Designing a nanobody against a Bacillaceae cupin

The target, a cupin from Bacillaceae (possibly one domain of the protein): MEIKSLSEYQEFSETSFKKQIIFQKQESVVFKLNFMPGQALPLHKHPGTQVYLLVLEGVGEVQLEEEKKKVTTGDVIHVDGDELFAFANTGDTKTSLYVFLNKIPDERYAKNI

The starting nanobody, numbered sequentially along its chain: QVQLQESGGGLVQPGGSLRLSCAASGFTFSDYFFRWYRQAPGEEREFVAFINYDDSTKNYADSVKGRFTISRDNGKNTLYLQMNSLKPEDTAVYFCVASSFKRPESWGQGTQVTVSS

Predicted complex (target, then binder):
Amino acid sequence: MEIKSLSEYQEFSETSFKKQIIFQKQESVVFKLNFMPGQALPLHKHPGTQVYLLVLEGVGEVQLEEEKKKVTTGDVIHVDGDELFAFANTGDTKTSLYVFLNKIPDERYAKNI
Amino acid sequence: QVQLQESGGGLVQPGGSLRLSCAASGFTFSDYFFRWYRQAPGEEREFVAFINYDDSTKNYADSVKGRFTISRDNGKNTLYLQMNSLKPEDTAVYFCVASSFKRPESWGQGTQVTVSS
Repeated sequence: MEIKSLSEYQEFSETSFKKQIIFQKQESVVFKLNFMPGQALPLHKHPGTQVYLLVLEGVGEVQLEEEKKKVTTGDVIHVDGDELFAFANTGDTKTSLYVFLNKIPDERYAKNI
Repeated sequence: QVQLQESGGGLVQPGGSLRLSCAASGFTFSDYFFRWYRQAPGEEREFVAFINYDDSTKNYADSVKGRFTISRDNGKNTLYLQMNSLKPEDTAVYFCVASSFKRPESWGQGTQVTVSS
């Protein structure tokens, strides 16, 4: 069992956004992205994965292919890893994202009871 | 390739005004959002101002609020920083920064602003 506090993942840079790995496993990665105002992660893909993001603090804009949407603290976002995705902190405060990259090994475990 | 050229710096008296320009080329200007940063000798780079791609959001460092105004002219592909009521503490090299959803950010080479009697 590994327990980590997100308070330990607060690295911000004036010049570029920061990525801090929280957990790295064979088929999944969990990391935190930290953005000062105006910083961006441009369009990219994670082929063969599913991407889940939680806005931990702040606001910003996401782009999925050609569509842009505003997001705020508490929003959860799913992106298929074969799609182009970008994020920018278009607000006036710090923004942090919690990100999970994963493949589901068996659909039986993804059912509600 | 993104190209940024700052201009409009110089020597000015305290209380004076300057307007910095950042001429941009090599990209679709309206797809970009911009920041101004400054760096005084021996200091780290400091955020000054931000403008979104459609001017819906502007943001300023507390030290310049009410004195500086960021703006953009998409017809001239130019970013501006109007600096009023200048203080000796505003002395620095000023940089424009272009960011987008599509490409990593690009920095200009900077223009010197000196506020001195």

All structures and outcomes here are computed predictions, with no affinity measurements behind them.

1. How does the nanobody respond to S100R/F101W in CDR3? Prediction: the pair is strongly deleterious, and no reliable binding pose is found. In the parent sequence, S100 grazes target A40, while F101 forms a backbone-to-backbone hydrogen bond with target L43 and rests against target E61, Q63, K68 and A86–A88. Both replacements add bulk and may crowd this site, but their effects cannot be separated.

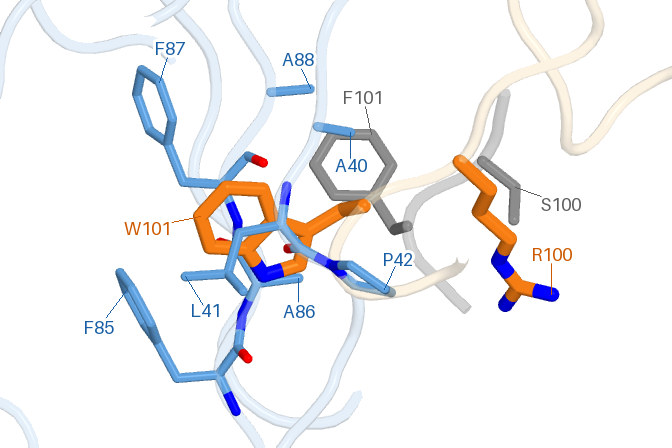
S100R/F101W overlaid on the parent pose near target A40, P42 and A86–A88, with old side chains gray, new ones orange and target residues blue. The close-ups each come from a single predicted structure, whose polar contacts are dashed; a bond that most other predictions lack is treated as absent in the text.

2. What does F101Y do on its own? Prediction: it gives a much poorer predicted binder, with no dependable pose. Tyrosine adds only a hydroxyl to the ring that lay against target A86–A88 and the side chains of target E61, Q63 and K68. The site may lack room for that extra atom, or a well-placed partner for it.

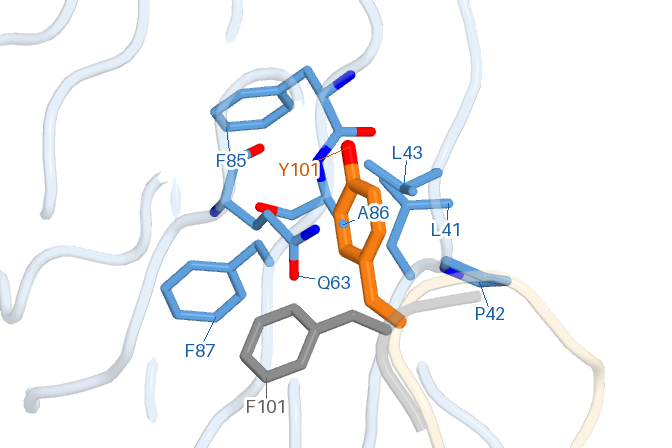
F101Y overlaid on the parent pose near target L43, Q63, A86 and F87.

3. What follows from F33Q/F101H, in CDR1 and CDR3? Prediction: the effect is strongly negative, and the model cannot place the nanobody with confidence. Binder F33 covered target G38, A40 and A88, adjoining the patch under binder F101. These small target residues offer a mostly nonpolar surface that plausibly suits polar side chains poorly, though either replacement could be responsible.

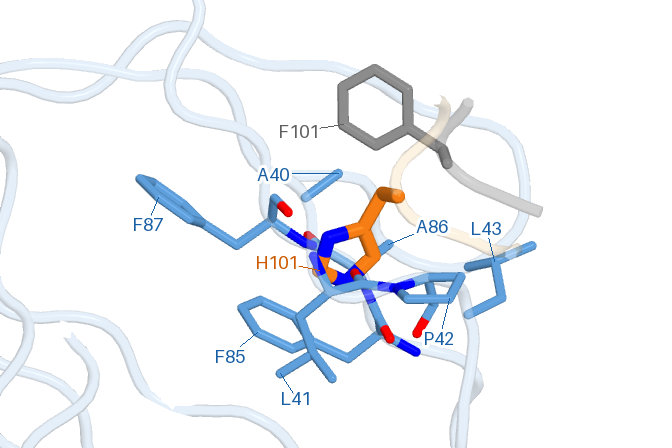
F101H overlaid on the parent pose near target A40, L43, A86 and F87.

4. How does Y53I in CDR2 fare? Prediction: it is computed to be highly unfavorable, leaving the pose uncertain. The tyrosine both leaned on target E61 and hydrogen-bonded to it. Isoleucine is shorter and has no side-chain donor for a carboxylate, which probably accounts for the loss.

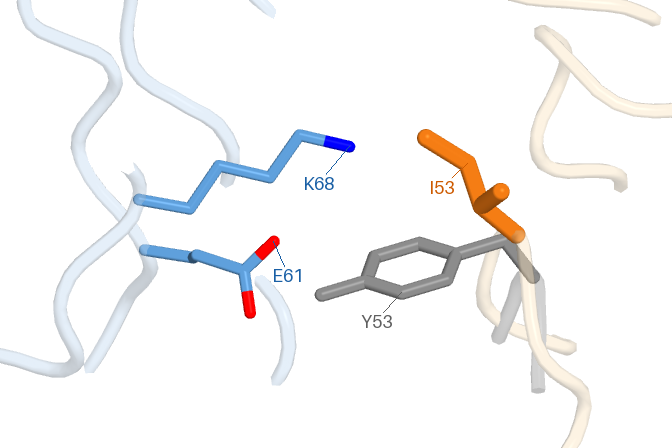
Y53I beside target E61 and K68.

5. What is the effect of R35H in CDR1? Prediction: it is very harmful, and no convincing complex emerges. The long, flexible arginine reached target G38, a residue with no side chain to shield its backbone. A short, rigid histidine may be unable to make the same approach.

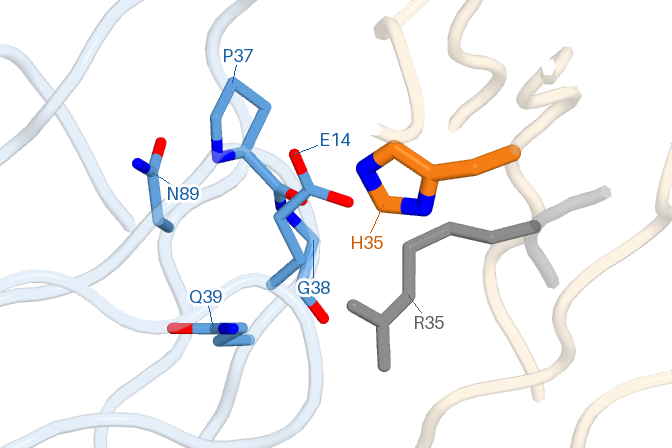
R35H near target E14, P37, G38 and Q39.

6. How does S100R/K102Y in CDR3 compare with the parent sequence? Prediction: this design is a far poorer predicted binder and lacks a reliable pose. Binder S100 only brushed target A40, and binder K102 only brushed target P42 and L43, so little direct contact was at stake. Added bulk on either side of binder residue 101 may disturb the loop. S100R is shared with design 1, making it a suspect, but it has not been isolated.

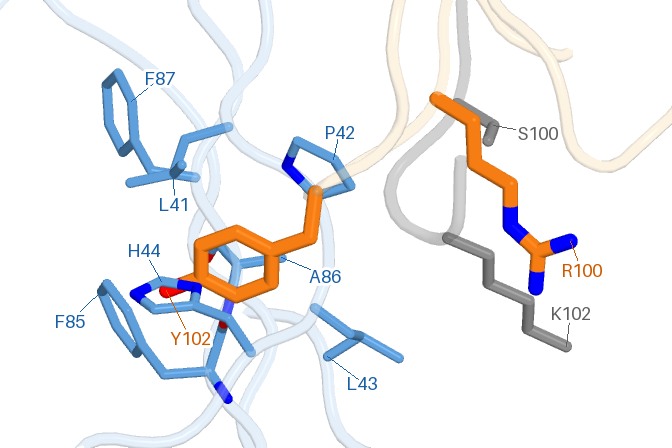
S100R/K102Y overlaid on the parent pose near target P42, L43 and H44.

7. What happens with S99T/F101L in CDR3? Prediction: the pair is beneficial, and this design becomes the parent sequence. L101 keeps the backbone hydrogen bond to target L43 and touches the same target residues as phenylalanine did, while T99 lightly meets target A40 as well as G38. Elsewhere, binder N59 gains contact with target P37 and binder K102 with target L43 and Q63, while binder F33 loses target A40. A smaller hydrophobic side chain at 101 may let the nanobody settle more closely, although T99 could share the credit.

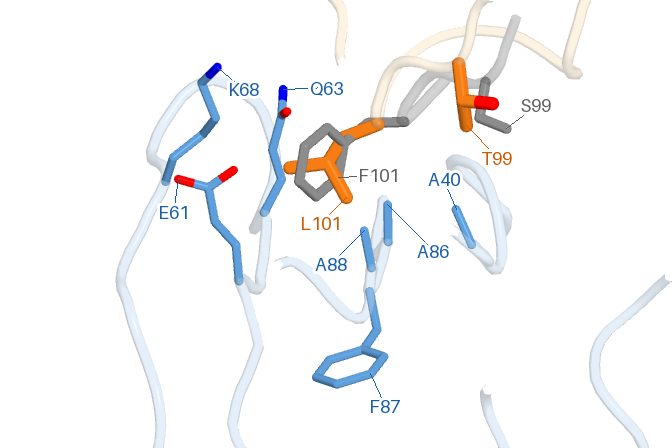
S99T/F101L among target A40, E61, Q63, K68 and A86–A88.

8. What does P104A/E105D, further along CDR3, bring? Prediction: the design is a better predicted binder, and both replacements are carried forward. Before and after, binder residue 104 just skims target P42 and residue 105 skims target T15. Binder K102 even loses its packing against target Q63 and a salt bridge to target E66. The contacts do not explain the gain; removing proline might let the loop relax.

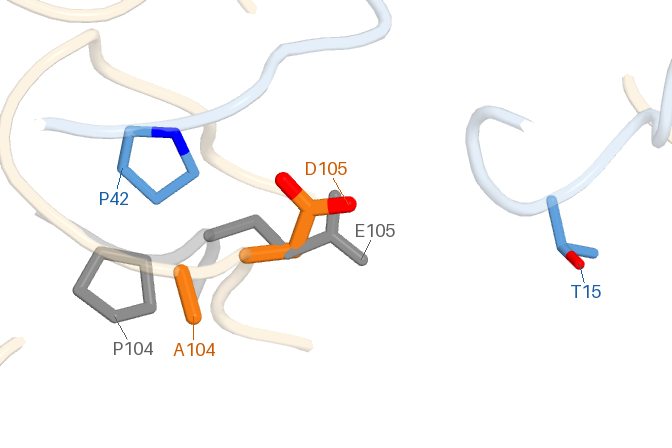
P104A/E105D near target T15 and P42.

9. How does the new parent sequence take Y53R/S100R, in CDR2 and CDR3? Prediction: the pair is severely deleterious, with no trustworthy pose. Binder Y53 hydrogen-bonded to target E61, and binder S100 lay lightly against target A40 and P42. Arginine could in principle pair with E61, but target K68 is nearby and could repel it. With S100R present again, this design cannot settle whether position 53 accepts arginine.

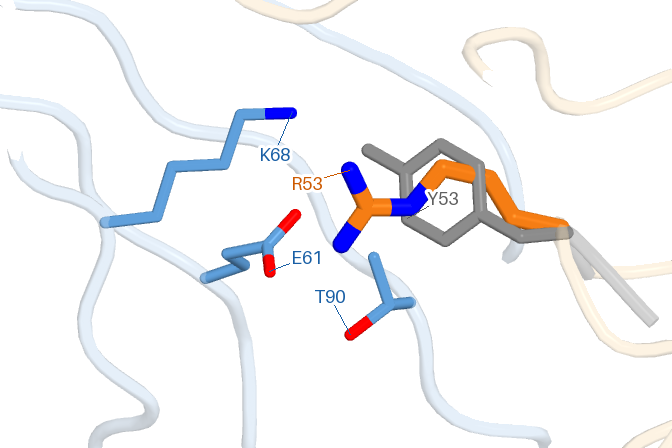
Y53R overlaid on the parent pose near target E61, K68 and T90.

10. What about S100N alone? Prediction: the effect is large and negative, and the binding pose becomes unreliable. The serine's faint contacts with target A40 and P42 hardly explain this. Together with the arginine designs, the result suggests that position 100 needs a small residue, perhaps to shape the loop that presents L101.

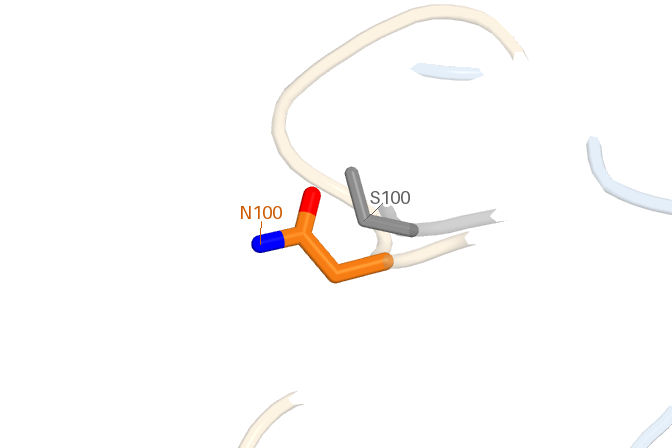
S100N, with no target residue close enough to be drawn.

11. How does R35Y/T57V, in CDR1 and CDR2, turn out? Prediction: it is computed to be very unfavorable, and no well-defined complex results. In this parent sequence, R35 both touches target G38 and hydrogen-bonds to its backbone, while T57 sits against target G91 and D92. Valine preserves the shape of threonine, whereas tyrosine changes both shape and charge. Given the result for R35H, R35Y is the likelier cause.

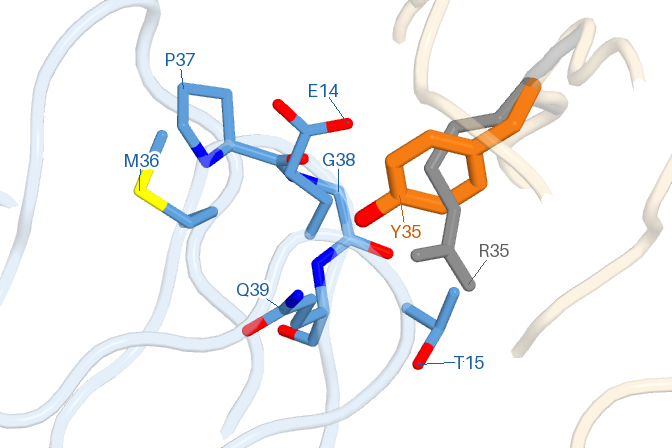
R35Y overlaid on the parent pose near target E14, T15, P37 and G38.

12. What does L101I do in CDR3? Prediction: it yields a much poorer predicted binder that cannot be docked with confidence. The leucine held the backbone bond to target L43 and nestled against target E61, K68 and A86–A88. Isoleucine is the same size and similarly hydrophobic, but branches at the beta carbon, unlike leucine or phenylalanine. Branching so near the backbone may hinder that hydrogen bond or misdirect the side chain.

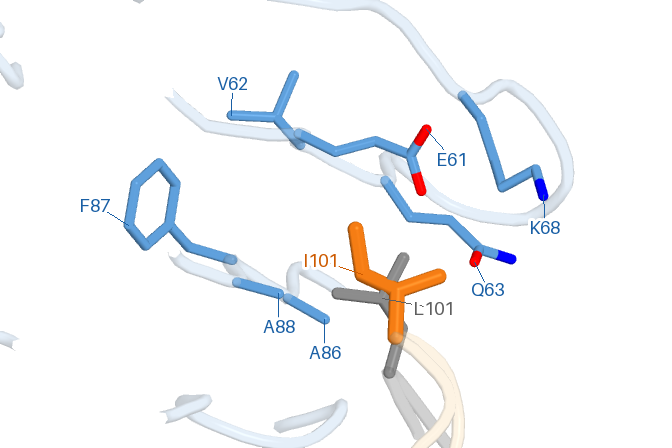
L101I among target E61, Q63, K68 and A86–A88.

13. What comes of F33L/F50I, in CDR1 and CDR2? Prediction: the pair is highly harmful, and the pose is no longer dependable. Binder F33 lay on target G38 and A88, and binder F50 on target P37, G38 and T90. Together they flank the glycine, whose exposed backbone favors close cover. Shorter, branched side chains may leave gaps there, but neither replacement is tested alone.

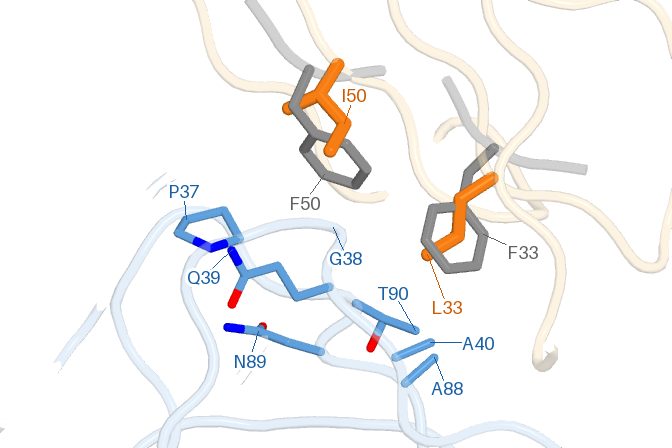
F33L/F50I near target P37, G38, A88 and T90.

14. How does L101P in CDR3 behave? Prediction: it is strongly deleterious, with no credible binding pose. Proline has no backbone NH and restricts the chain at the very residue that pairs with the backbone of target L43. Its ring is probably also too short to fill leucine's place against target E61, K68 and A86–A88.

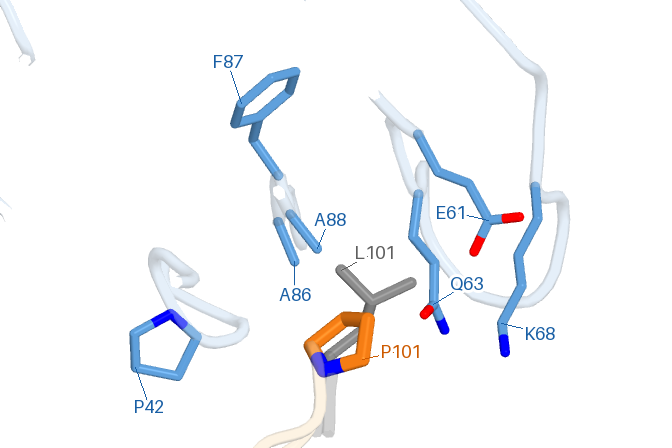
L101P near target P42, E61, Q63, K68 and A86–A88.

15. What is the outcome of N59L/L101E, in CDR2 and CDR3? Prediction: the effect is sharply negative, and the model finds no reliable placement. Binder N59 touched target P37 and D92 and hydrogen-bonded to the backbone of D92, which a leucine side chain cannot do. Glutamate at 101 could be drawn to target K68, but would put a charge beside target E61 and the nonpolar patch at A86–A88. Either change could be enough.

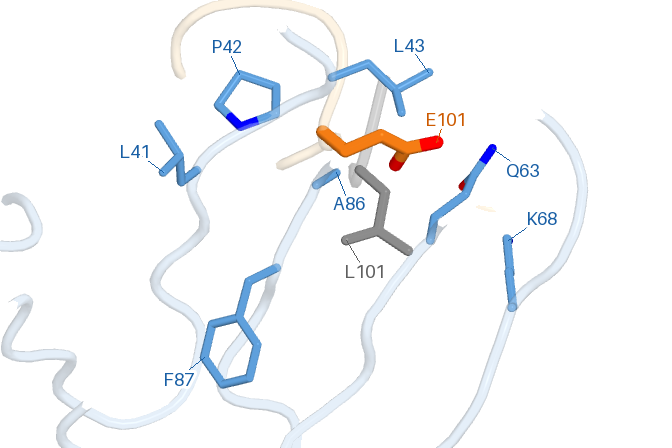
L101E overlaid on the parent pose near target L43, Q63, K68, A86 and F87.

16. How does F33M in CDR1 compare? Prediction: it is helpful, and it joins the parent sequence. Methionine keeps the contact with target G38 and exchanges target A88 for T90. The gain comes even though binder R35 loses its hydrogen bond to the backbone of target G38. A flexible, unbranched, nonpolar chain may follow this surface better than a rigid ring, and it differs from both the polar glutamine and the branched leucine tried earlier.

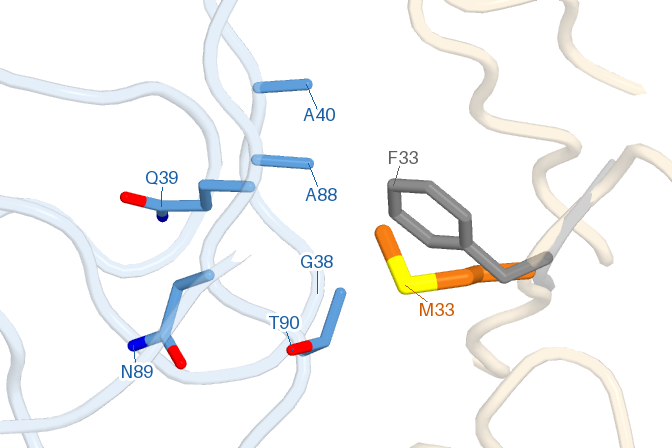
F33M near target G38, A40, A88 and T90.

17. What does R35Y/K58Y, in CDR1 and CDR2, do to this parent sequence? Prediction: it is computed to be strongly unfavorable, leaving no secure pose. Binder R35 still lay against target G38, while binder K58 only grazed target D92. Every replacement tried at 35 puts a ring there and fares badly, which points to R35Y without clearing K58Y. Since this parent sequence lacks the hydrogen bond to G38, arginine's reach or charge may matter more than that bond.

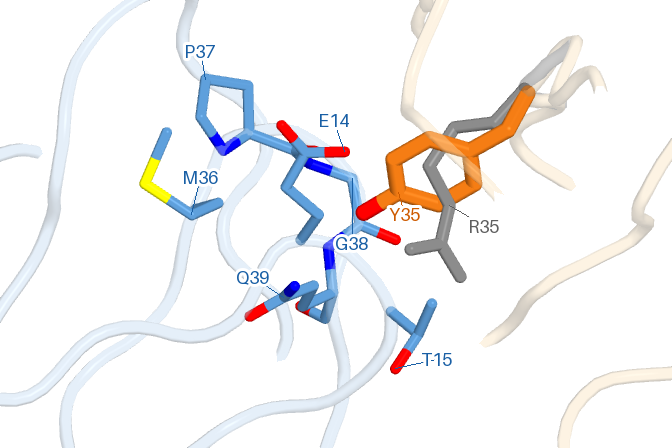
R35Y overlaid on the parent pose near target T15, P37, G38 and Q39.

18. What is the effect of T57V/K102R, in CDR2 and CDR3? Prediction: the pair is about neutral, so the parent sequence stays as it is. V57 rests on target G91 and D92 just as threonine did, suggesting that the hydroxyl is dispensable and supporting R35Y as the cause in design 11. R102 forms a salt bridge with target E66, where lysine had only slight contact with target P42, L43 and Q63. That bridge brings no evident net gain, perhaps because water competes for it.

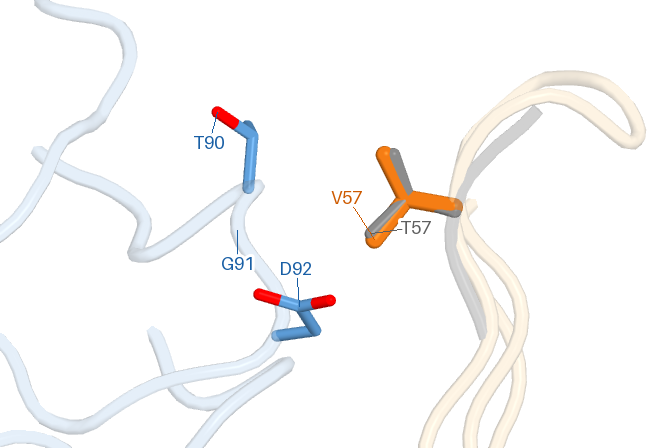
T57V beside target T90, G91 and D92.

The best sequence overall is design 16, which carries F33M/S99T/F101L/P104A/E105D. It is a far better predicted binder than the starting nanobody, and its interface is modelled with confidence.

Its sequence: QVQLQESGGGLVQPGGSLRLSCAASGFTFSDYMFRWYRQAPGEEREFVAFINYDDSTKNYADSVKGRFTISRDNGKNTLYLQMNSLKPEDTAVYFCVATSLKRADSWGQGTQVTVSS

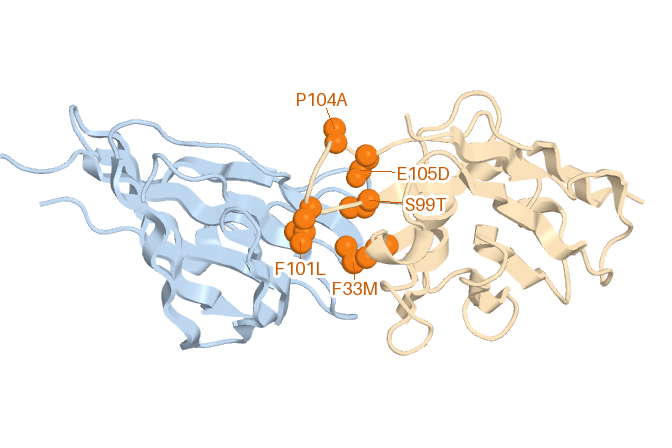
The whole final complex, with the target pale blue, the binder pale orange and the side chains that differ from the start as orange spheres.

Against this target, the predictions favor a hydrophobic side chain without beta branching at binder position 101, with leucine in the best design. It fills the site formed by target E61, Q63, K68 and A86–A88 while its backbone bonds to target L43. Beside it, they favor a small serine at 100. Around target P37, G38 and T90, they favor flexible methionine at binder position 33, long arginine at 35 and the retained phenylalanine at 50, and at target E61 they favor the hydrogen-bonding tyrosine at 53.

The rest of the modelled interface comes from binder N52 and N59, which hydrogen-bond to the backbone of target T90 and D92 respectively, threonine or valine at 57 against target G91 and D92, and framework Y37 and F47 at target E14, though none of these is tested alone. The predictions disfavor tyrosine, isoleucine and proline at 101, larger residues at 100, rings at 35 and isoleucine at 53. Tryptophan, histidine and glutamate at 101 also look risky, on the weaker evidence of paired replacements.